# A helical minibinder against a DUF4304 protein

A tyrosine stands out from a helix of the target, a DUF4304 domain-containing protein from Bacillales, and meets two helices of a 93-residue minibinder. Beside it lie strands with both polar and nonpolar side chains, and farther off is a helix bearing adjacent phenylalanines. Every structure here is computed, and every change in binding is a prediction rather than a measurement.

Target sequence: MIGSPEINKVIRKILTPTLKENGFNKVNTRHNWASIDHCIWVVDITAVGKYFSEVTGWSPMSIHVELGIYYDFVPTENSDIKTGTKGELLPKAHQCQLPNELNCNIDQANYTRHFDNPAEVDRKDIWWIETNGSNIEEVISDIKHSFLISGLDWFRKYTDLETAFNEIEKEHNSFNKFYNAKYFAKHLNDNAKFNEYSQLLEREQKRIDSFFN

Starting binder: GGADLKSVRNYVEKQAKKIKDPKEREAVEDMVEQALHEMRVDMKQKSIPLLEQTIKNREKYLKKHPDLYPFAKLALKVRIKNLKEQIKELKAE

Predicted complex (target, then binder):
């Protein structure tokens, strides 16, 4: 049975050099950061794990690749964001204001056709990893390909702050949307929207407090 | 309306930190992290059949694990409700 060390070796061999070439100057195999203007670009390589495997039937070492853009002018309410030795923020993708993911570009049907649900057979948000490790290099090579053909364009597009703000404003109304939109409006000097989102955020906070109490 | 992922994460993480036994707290925190990861996978899902399967899987998990902490049961029930709303919105498009 293959384990995380074997997968990590292949990540460091095939994917990590490409990340470094594209500005990810802080790399730690599964968690990778690039600092660009007001942004921290985040690439996280996450095993789906035992819980997902138990409920779905995917191999527990199967890979989901999360992307995130963290904007330095949005204050964190959560003190759990890691910092490096120089005080730099090292957020996980899920702690970022704009999340995304990479998609599989290879045909996985040989590994997934056992699923009864055709949507599981055909899903592209997870790469299947064989327990014997036979497909690790193919999977990591496709992750690298997906990063190059789509991930980079997504990172570059949403480094533009007006483009990012417009995207946030299109999200479904939520505490997270109002919080992020408030601080984008503040940074972009849009006082009307700052006041609007501040009011929406206060109302949503009260609703959430009532729901959980 | 339910609560968004950030609100659910904050609630669950706060409750898990209250567990006094370090071994039990670590095991629960690991389970919480994996469950939150599953929720993030679901957020971007537009496939109604996958979302329906996810609801079934979570309902089965609740039945299989009746000894979950009350906060964990609540979080899963909230997520099931949110998945149903997500399906409803997709069907209306």
């Amino acid at each position: 049975m293959i384990g995380s060390p074997e997968i990590n070796k292949v990540i460091r061999k095939i994917l990590t050099p490409t990340l470094k070439e594209n500005g990810f100057n802080k790399v730690n195999t599964r968690h990778n950061w690039a600092s660009i203007d007001h942004c921290i670009w985040v690439v996280d390589i996450t095993a789906v794990g035992k819980y997902f495997s138990e409920v779905t039937g995917w191999s527990p070492m199967s890979i989901h690749v999360e992307l995130g853009i963290y904007y330095d002018f949005v204050p964190t309410e959560n003190s759990d964001i890691k910092t490096g030795t120089k005080g730099e923020l090292l957020p996980k993708a899920h702690q970022c204001q704009l999340p995304n993911e990479l998609n599989c570009n290879i045909d996985q049907a040989n590994y997934t056709r056992h699923f009864d649900n055709p949507a599981e057979v055909d899903r592209k948000d997870i790469w299947w990893i064989e327990t014997n490790g036979s497909n690790i290099e193919e999977v990591i090579s496709d992750i690298k390909h997906s990063f190059l053909i789509s991930g980079l364009d997504w990172f570059r597009k949403y480094t533009d702050l007006e483009t990012a703000f417009n995207e946030i404003e299109k999200e479904h109304n939520s505490f997270n949307k109002f919080y992020n939109a408030k601080y984008f409006a503040k940074h972009l000097n849009d006082n009307a929207k700052f006041n609007e989102y501040s009011q929406l955020l206060e109302r949503e906070q009260k609703r959430i407090d009532s729901f959980f109490n | 309306g339910g609560a968004d992922l950030k609100s659910v994460r904050n609630y669950v993480e706060k409750q898990a930190k209250k567990i006094k036994d370090p071994k039990e707290r670590e095991a629960v925190e690991d389970m919480v992290e994996q469950a939150l990861h599953e929720m993030r996978v679901d957020m971007k899902q537009k496939s109604i059949p996958l979302l329906e399967q996810t609801i079934k899987n979570r309902e089965k998990y609740l039945k299989k694990h009746p000894d979950l902490y009350p906060f964990a049961k609540l979080a899963l029930k909230v997520r099931i409700k949110n998945l149903k709303e997500q399906i409803k919105e997709l069907k209306a498009e």

The binder's second helix runs from target Tyr51 across the strands, and its third lies against target Val55 and Ala119. Its N-terminal region and fourth helix reach the target helix carrying Phe211 and Phe212. Each mutant is made from and compared with the working design, the best so far.

## Tyr61 to Ile

Changing binder Tyr61 to Ile gives a far poorer predicted binder. The tyrosine, in the third helix, rests against target Tyr51, and without it the binder cannot be placed reliably. A short, branched side chain probably cannot stand in for the broad ring.

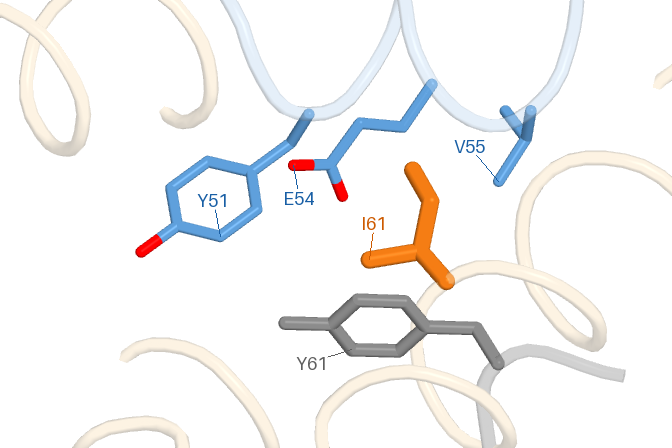
Binder Tyr61 to Ile, with the old side chain gray, the new one orange, and target Tyr51, Glu54 and Val55 blue. These views use one predicted model apiece and draw its polar contacts as dashes; the text follows the consensus of the predictions, so the two can differ.

## His37 to Glu

The His37 to Glu mutant is a poorer predicted binder. From the second helix, His37 touches target Thr46, Val48 and His64 and hydrogen bonds to the last, whereas the mutant's placement is uncertain. A carboxylate may be ill suited to this partly nonpolar patch near target Glu66.

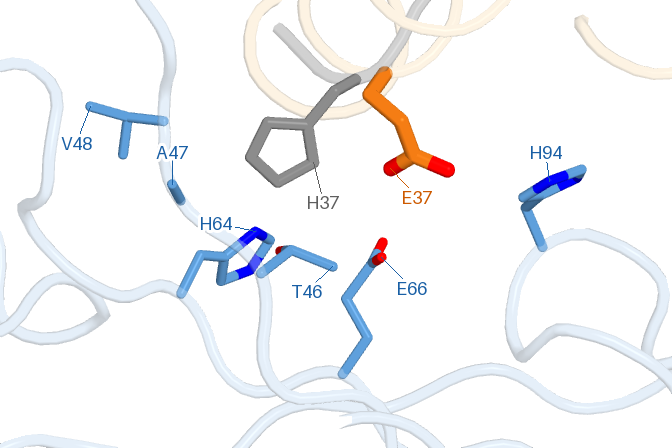
Binder His37 to Glu, with target Thr46, Val48, His64 and Glu66.

## His65 to Tyr

With His65 changed to Tyr, the design is a much poorer predicted binder. This binder loop residue has no consistent contact with the target, yet the mutant lacks a dependable docking position. The contacts do not explain the loss.

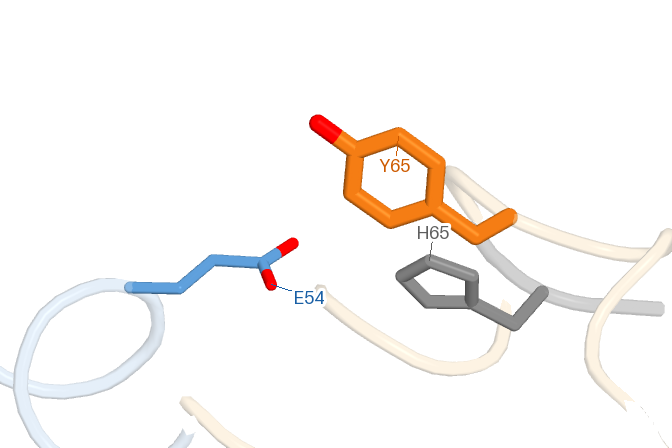
Binder His65 to Tyr, overlaid on the earlier pose near target Glu54.

## Arg58 to Ala

Trimming Arg58 to Ala in the third helix makes a poorer predicted binder. The arginine only grazes target Tyr51, but the complex becomes uncertain without it. Its length or charge may matter in a way that this light contact does not reveal.

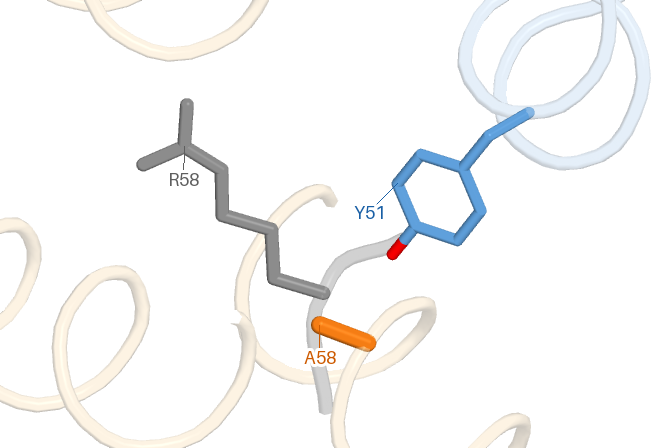
Binder Arg58 to Ala, beside target Tyr51.

## Arg40 to Phe

A far poorer predicted binder results from Arg40 to Phe. This second-helix arginine forms a salt bridge with target Glu66 and leans on target His94, and the mutant has no trustworthy fit. Phenylalanine offers no charge to the glutamate, which likely accounts for the loss.

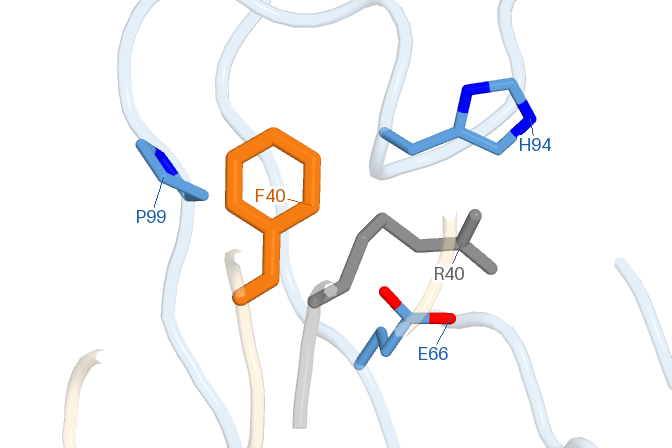
Binder Arg40 to Phe, overlaid on the earlier pose with target Glu66, His94 and Pro99.

## Val41 to Asn

Val41 to Asn, also in the second helix, yields a poorer predicted binder. Valine sits against target His64, whereas asparagine hydrogen bonds to target Asp125 and the binder shifts. New contacts form with target His94, but binder His37 leaves target Thr46 and binder Lys44 leaves target Asn100. The small nonpolar side chain may help to keep this helix seated.

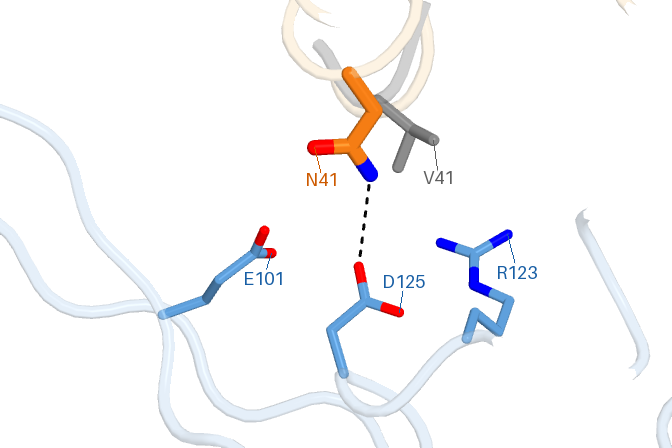
Binder Val41 to Asn, with the old binder overlaid on the new pose near target Glu101, Arg123 and Asp125.

## Gln45 to Asn

Shortening the binder's loop residue Gln45 to Asn produces a poorer predicted binder. Glutamine brushes target Arg123 and Asp125, while asparagine just reaches target Ala119. Binder Arg9 and Met31 gain contacts, but His37, Glu38 and Arg40 lose some packing, so the cost may come indirectly through the second helix.

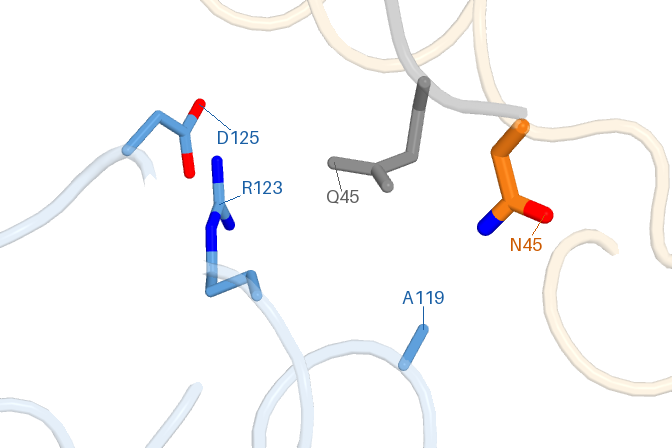
Binder Gln45 to Asn, with target Ala119, Arg123 and Asp125.

## Asn57 to Tyr

The Asn57 to Tyr mutant is a much poorer predicted binder. Asn57, in the third helix, lies against target Val55, and no convincing complex emerges with tyrosine there. The ring may be too large for the gap.

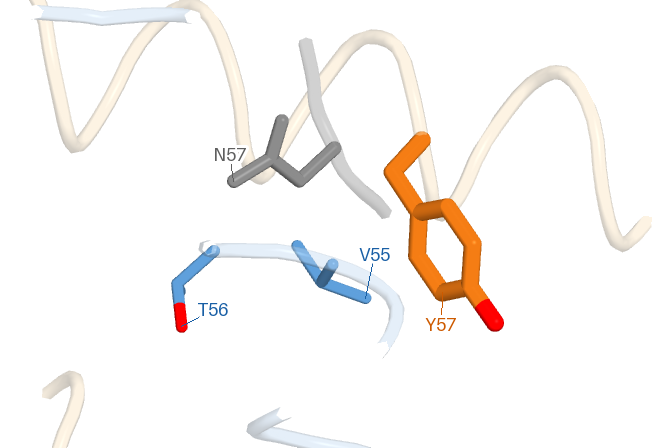
Binder Asn57 to Tyr, beside target Val55 and Thr56.

## Gly2 to Ala

Mutating Gly2 to Ala leaves a poorer predicted binder. The glycine's backbone hydrogen bonds to target Arg207, while the mutant's position is unresolved. Glycine permits backbone angles that alanine disfavors, and the N-terminal loop may need that freedom.

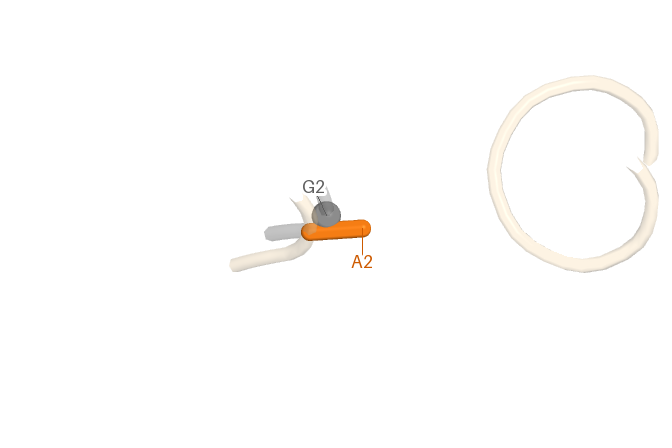
Binder Gly2 to Ala, with no target residue close enough to draw.

## Tyr61 to Gln

Tyr61 to Gln makes a far poorer predicted binder. The ring that meets target Tyr51 is removed, and the docking becomes unreliable. Since neither nonpolar isoleucine nor polar glutamine replaces it, the aromatic surface seems to be what counts.

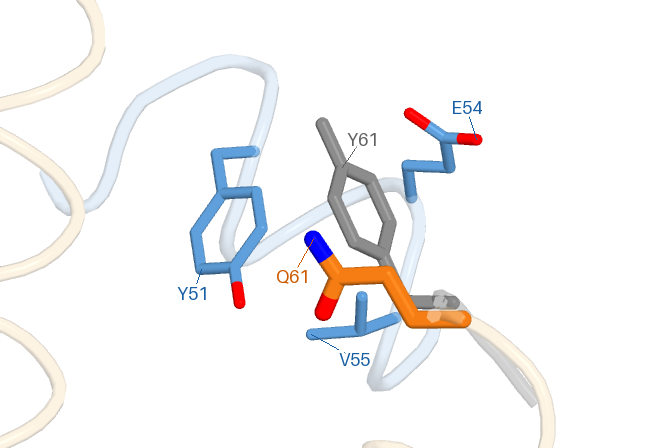
Binder Tyr61 to Gln, overlaid on the earlier pose with target Tyr51, Glu54 and Val55.

## Leu74 to Tyr

In the fourth helix, Leu74 to Tyr gives a poorer predicted binder. Leucine nestles against target Phe212, but the mutant has no well-defined placement. A larger, stiffer side chain may not fit here.

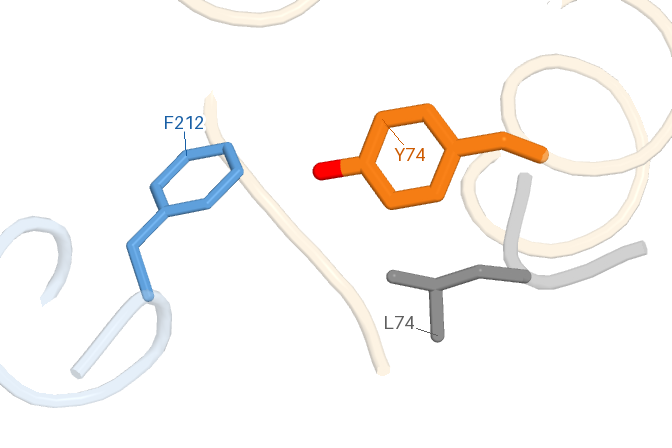
Binder Leu74 to Tyr, beside target Phe212.

## Leu74 to Phe

The Leu74 to Phe mutant is a far poorer predicted binder. Again, leucine's contact with target Phe212 gives way to an uncertain complex. Phenylalanine has no hydroxyl, so the shared problem is more likely ring size or shape than polarity.

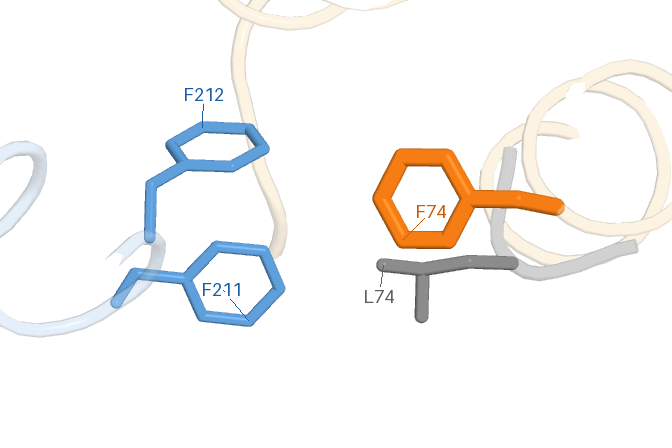
Binder Leu74 to Phe, with target Phe211 and Phe212.

## His37 to Phe

Changing His37 to Phe makes a better predicted binder. Phenylalanine gives up the hydrogen bond to target His64, keeps the packing against target Thr46, Val48 and His64, and also reaches target Phe52. Together with the glutamate result, this suggests that the patch favors a nonpolar ring over a polar partner.

Elsewhere the binder's N-terminus gains contacts, while Lys44, Pro49 and Leu50 lose some, including the Pro49 backbone hydrogen bond to target Asn117. Phe37 is carried into the working design.

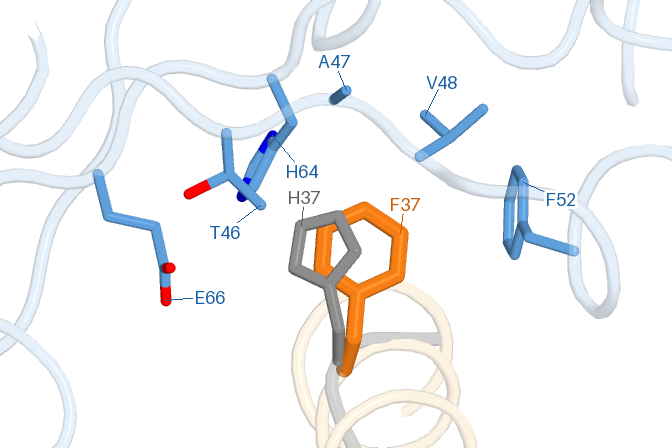
Binder His37 to Phe, with target Thr46, Val48, Phe52 and His64.

## Gln34 to Glu

As a predicted binder, the Gln34 to Glu mutant is about level with the working design. Both side chains reach from the second helix to touch target Tyr51 and hydrogen bond to its backbone. Glutamate adds a bond to the backbone of target Lys50, perhaps offset by the cost of drawing a charge out of water. Gln34 stays.

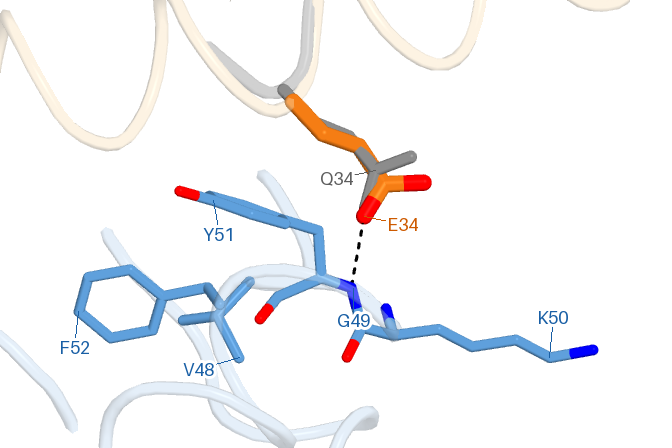
Binder Gln34 to Glu, with target Lys50, Tyr51 and Phe52.

## Arg58 to Leu

Arg58 to Leu results in a much poorer predicted binder. In the working design, the arginine now lies against target Val55, and leucine meets target Tyr51 instead. Despite some gains elsewhere, binder Met31 leaves target Tyr51, Gln34 loses its hydrogen bond there, and Phe37 parts from target Phe52. With alanine also unfavorable, this position appears to prefer a long, polar side chain.

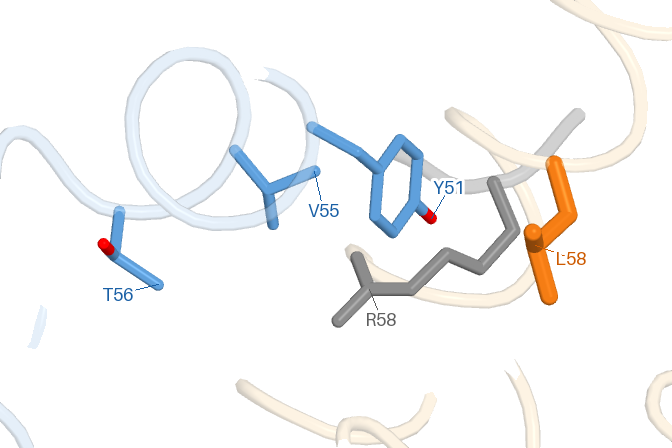
Binder Arg58 to Leu, with target Tyr51, Val55 and Thr56.

## Asp4 to Gln

With Asp4 changed to Gln, the design is a far poorer predicted binder. Asp4, in the N-terminal loop, fits against target Ser174, Phe175 and Asn176 and hydrogen bonds to the backbone of the latter two. Glutamine holds no lasting contact, the binder moves, and its backbone bonds to target Arg207 disappear. The short carboxylate probably caps the start of a target helix, a role less suited to a longer, neutral amide.

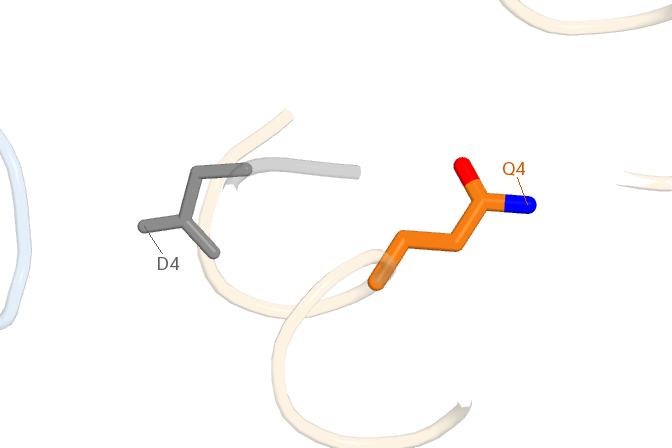
Binder Asp4 to Gln, with the old binder overlaid on the new pose and no target residue near enough to draw.

## Pro49 to Glu

The Pro49 to Glu mutant is a far better predicted binder. Proline, early in the third helix, has no stable target contact in the working design, whereas glutamate rests against target Ala119. Binder Lys44, Leu50 and Leu74 regain contact with target Asn100, Arg123 and Phe212, respectively, though some N-terminal contacts go.

No salt bridge to the glutamate appears, so the gain may come from its packing or from relieving proline's constraint on the backbone. Glu49 joins Phe37 in the working design.

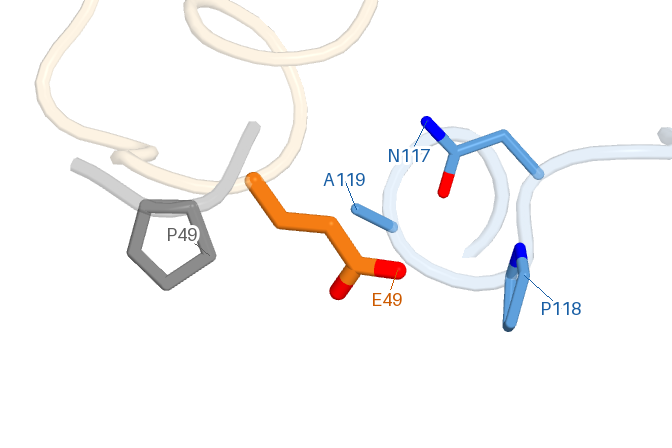
Binder Pro49 to Glu, with the old binder overlaid on the new pose near target Asn117, Pro118 and Ala119.

## Gln34 to Glu, with Glu49 present

In this background, Gln34 to Glu gives a far poorer predicted binder. Either side chain touches target Tyr51 and bonds to its backbone, but the extra bond to target Lys50 is absent this time. Binder Glu49 also loses target Ala119, while Gly1, Ala3 and Glu38 gain contacts. The mutation may disturb the arrangement that Glu49 supports, so a change that is neutral in one design can be costly in another. Gln34 is kept.

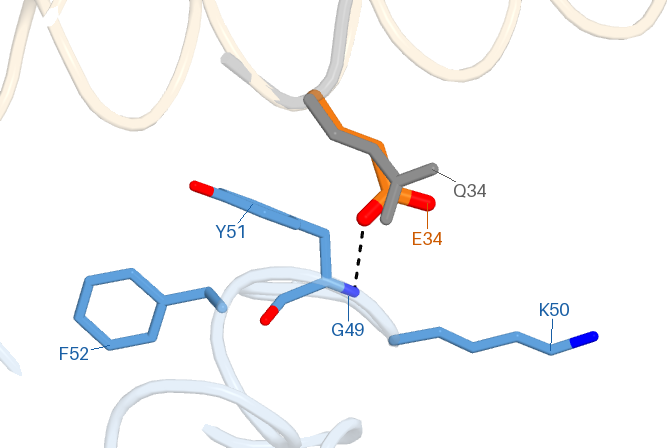
Binder Gln34 to Glu, with target Gly49, Lys50, Tyr51 and Phe52.

## What the target wants

The best design carries His37 to Phe and Pro49 to Glu. It is a far better predicted binder than the start, and its interface is modelled with confidence.

Final binder: GGADLKSVRNYVEKQAKKIKDPKEREAVEDMVEQALFEMRVDMKQKSIELLEQTIKNREKYLKKHPDLYPFAKLALKVRIKNLKEQIKELKAE

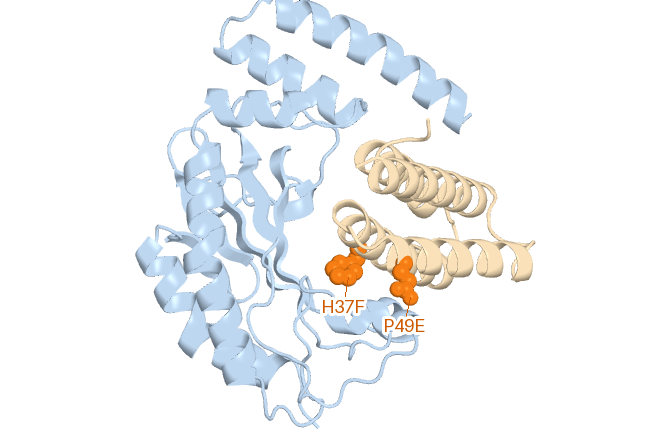
The final complex, with the target pale blue, the binder pale orange, and the changed side chains Phe37 and Glu49 as orange spheres.

Over the target's strands, the predictions favor a nonpolar ring at binder position 37, a small nonpolar residue at 41, and arginine at 40 to pair with target Glu66. Around target Tyr51, they favor glutamine at 34 and arginine at 58, both of which hydrogen bond to it in the final model. Tyrosine is preferred at 61, although its starting contact is absent from the final interface.

Toward the edges, the predictions favor glycine at binder position 2, aspartate at 4 for the target backbone at Phe175 and Asn176, glutamate over proline at 49 beside target Ala119, and leucine at 74 against target Phe212. They disfavor the aromatic replacements tried at 40, 57, 65 and 74, shorter side chains at 45 and 58, and glutamate at 37 or, once Glu49 is present, at 34.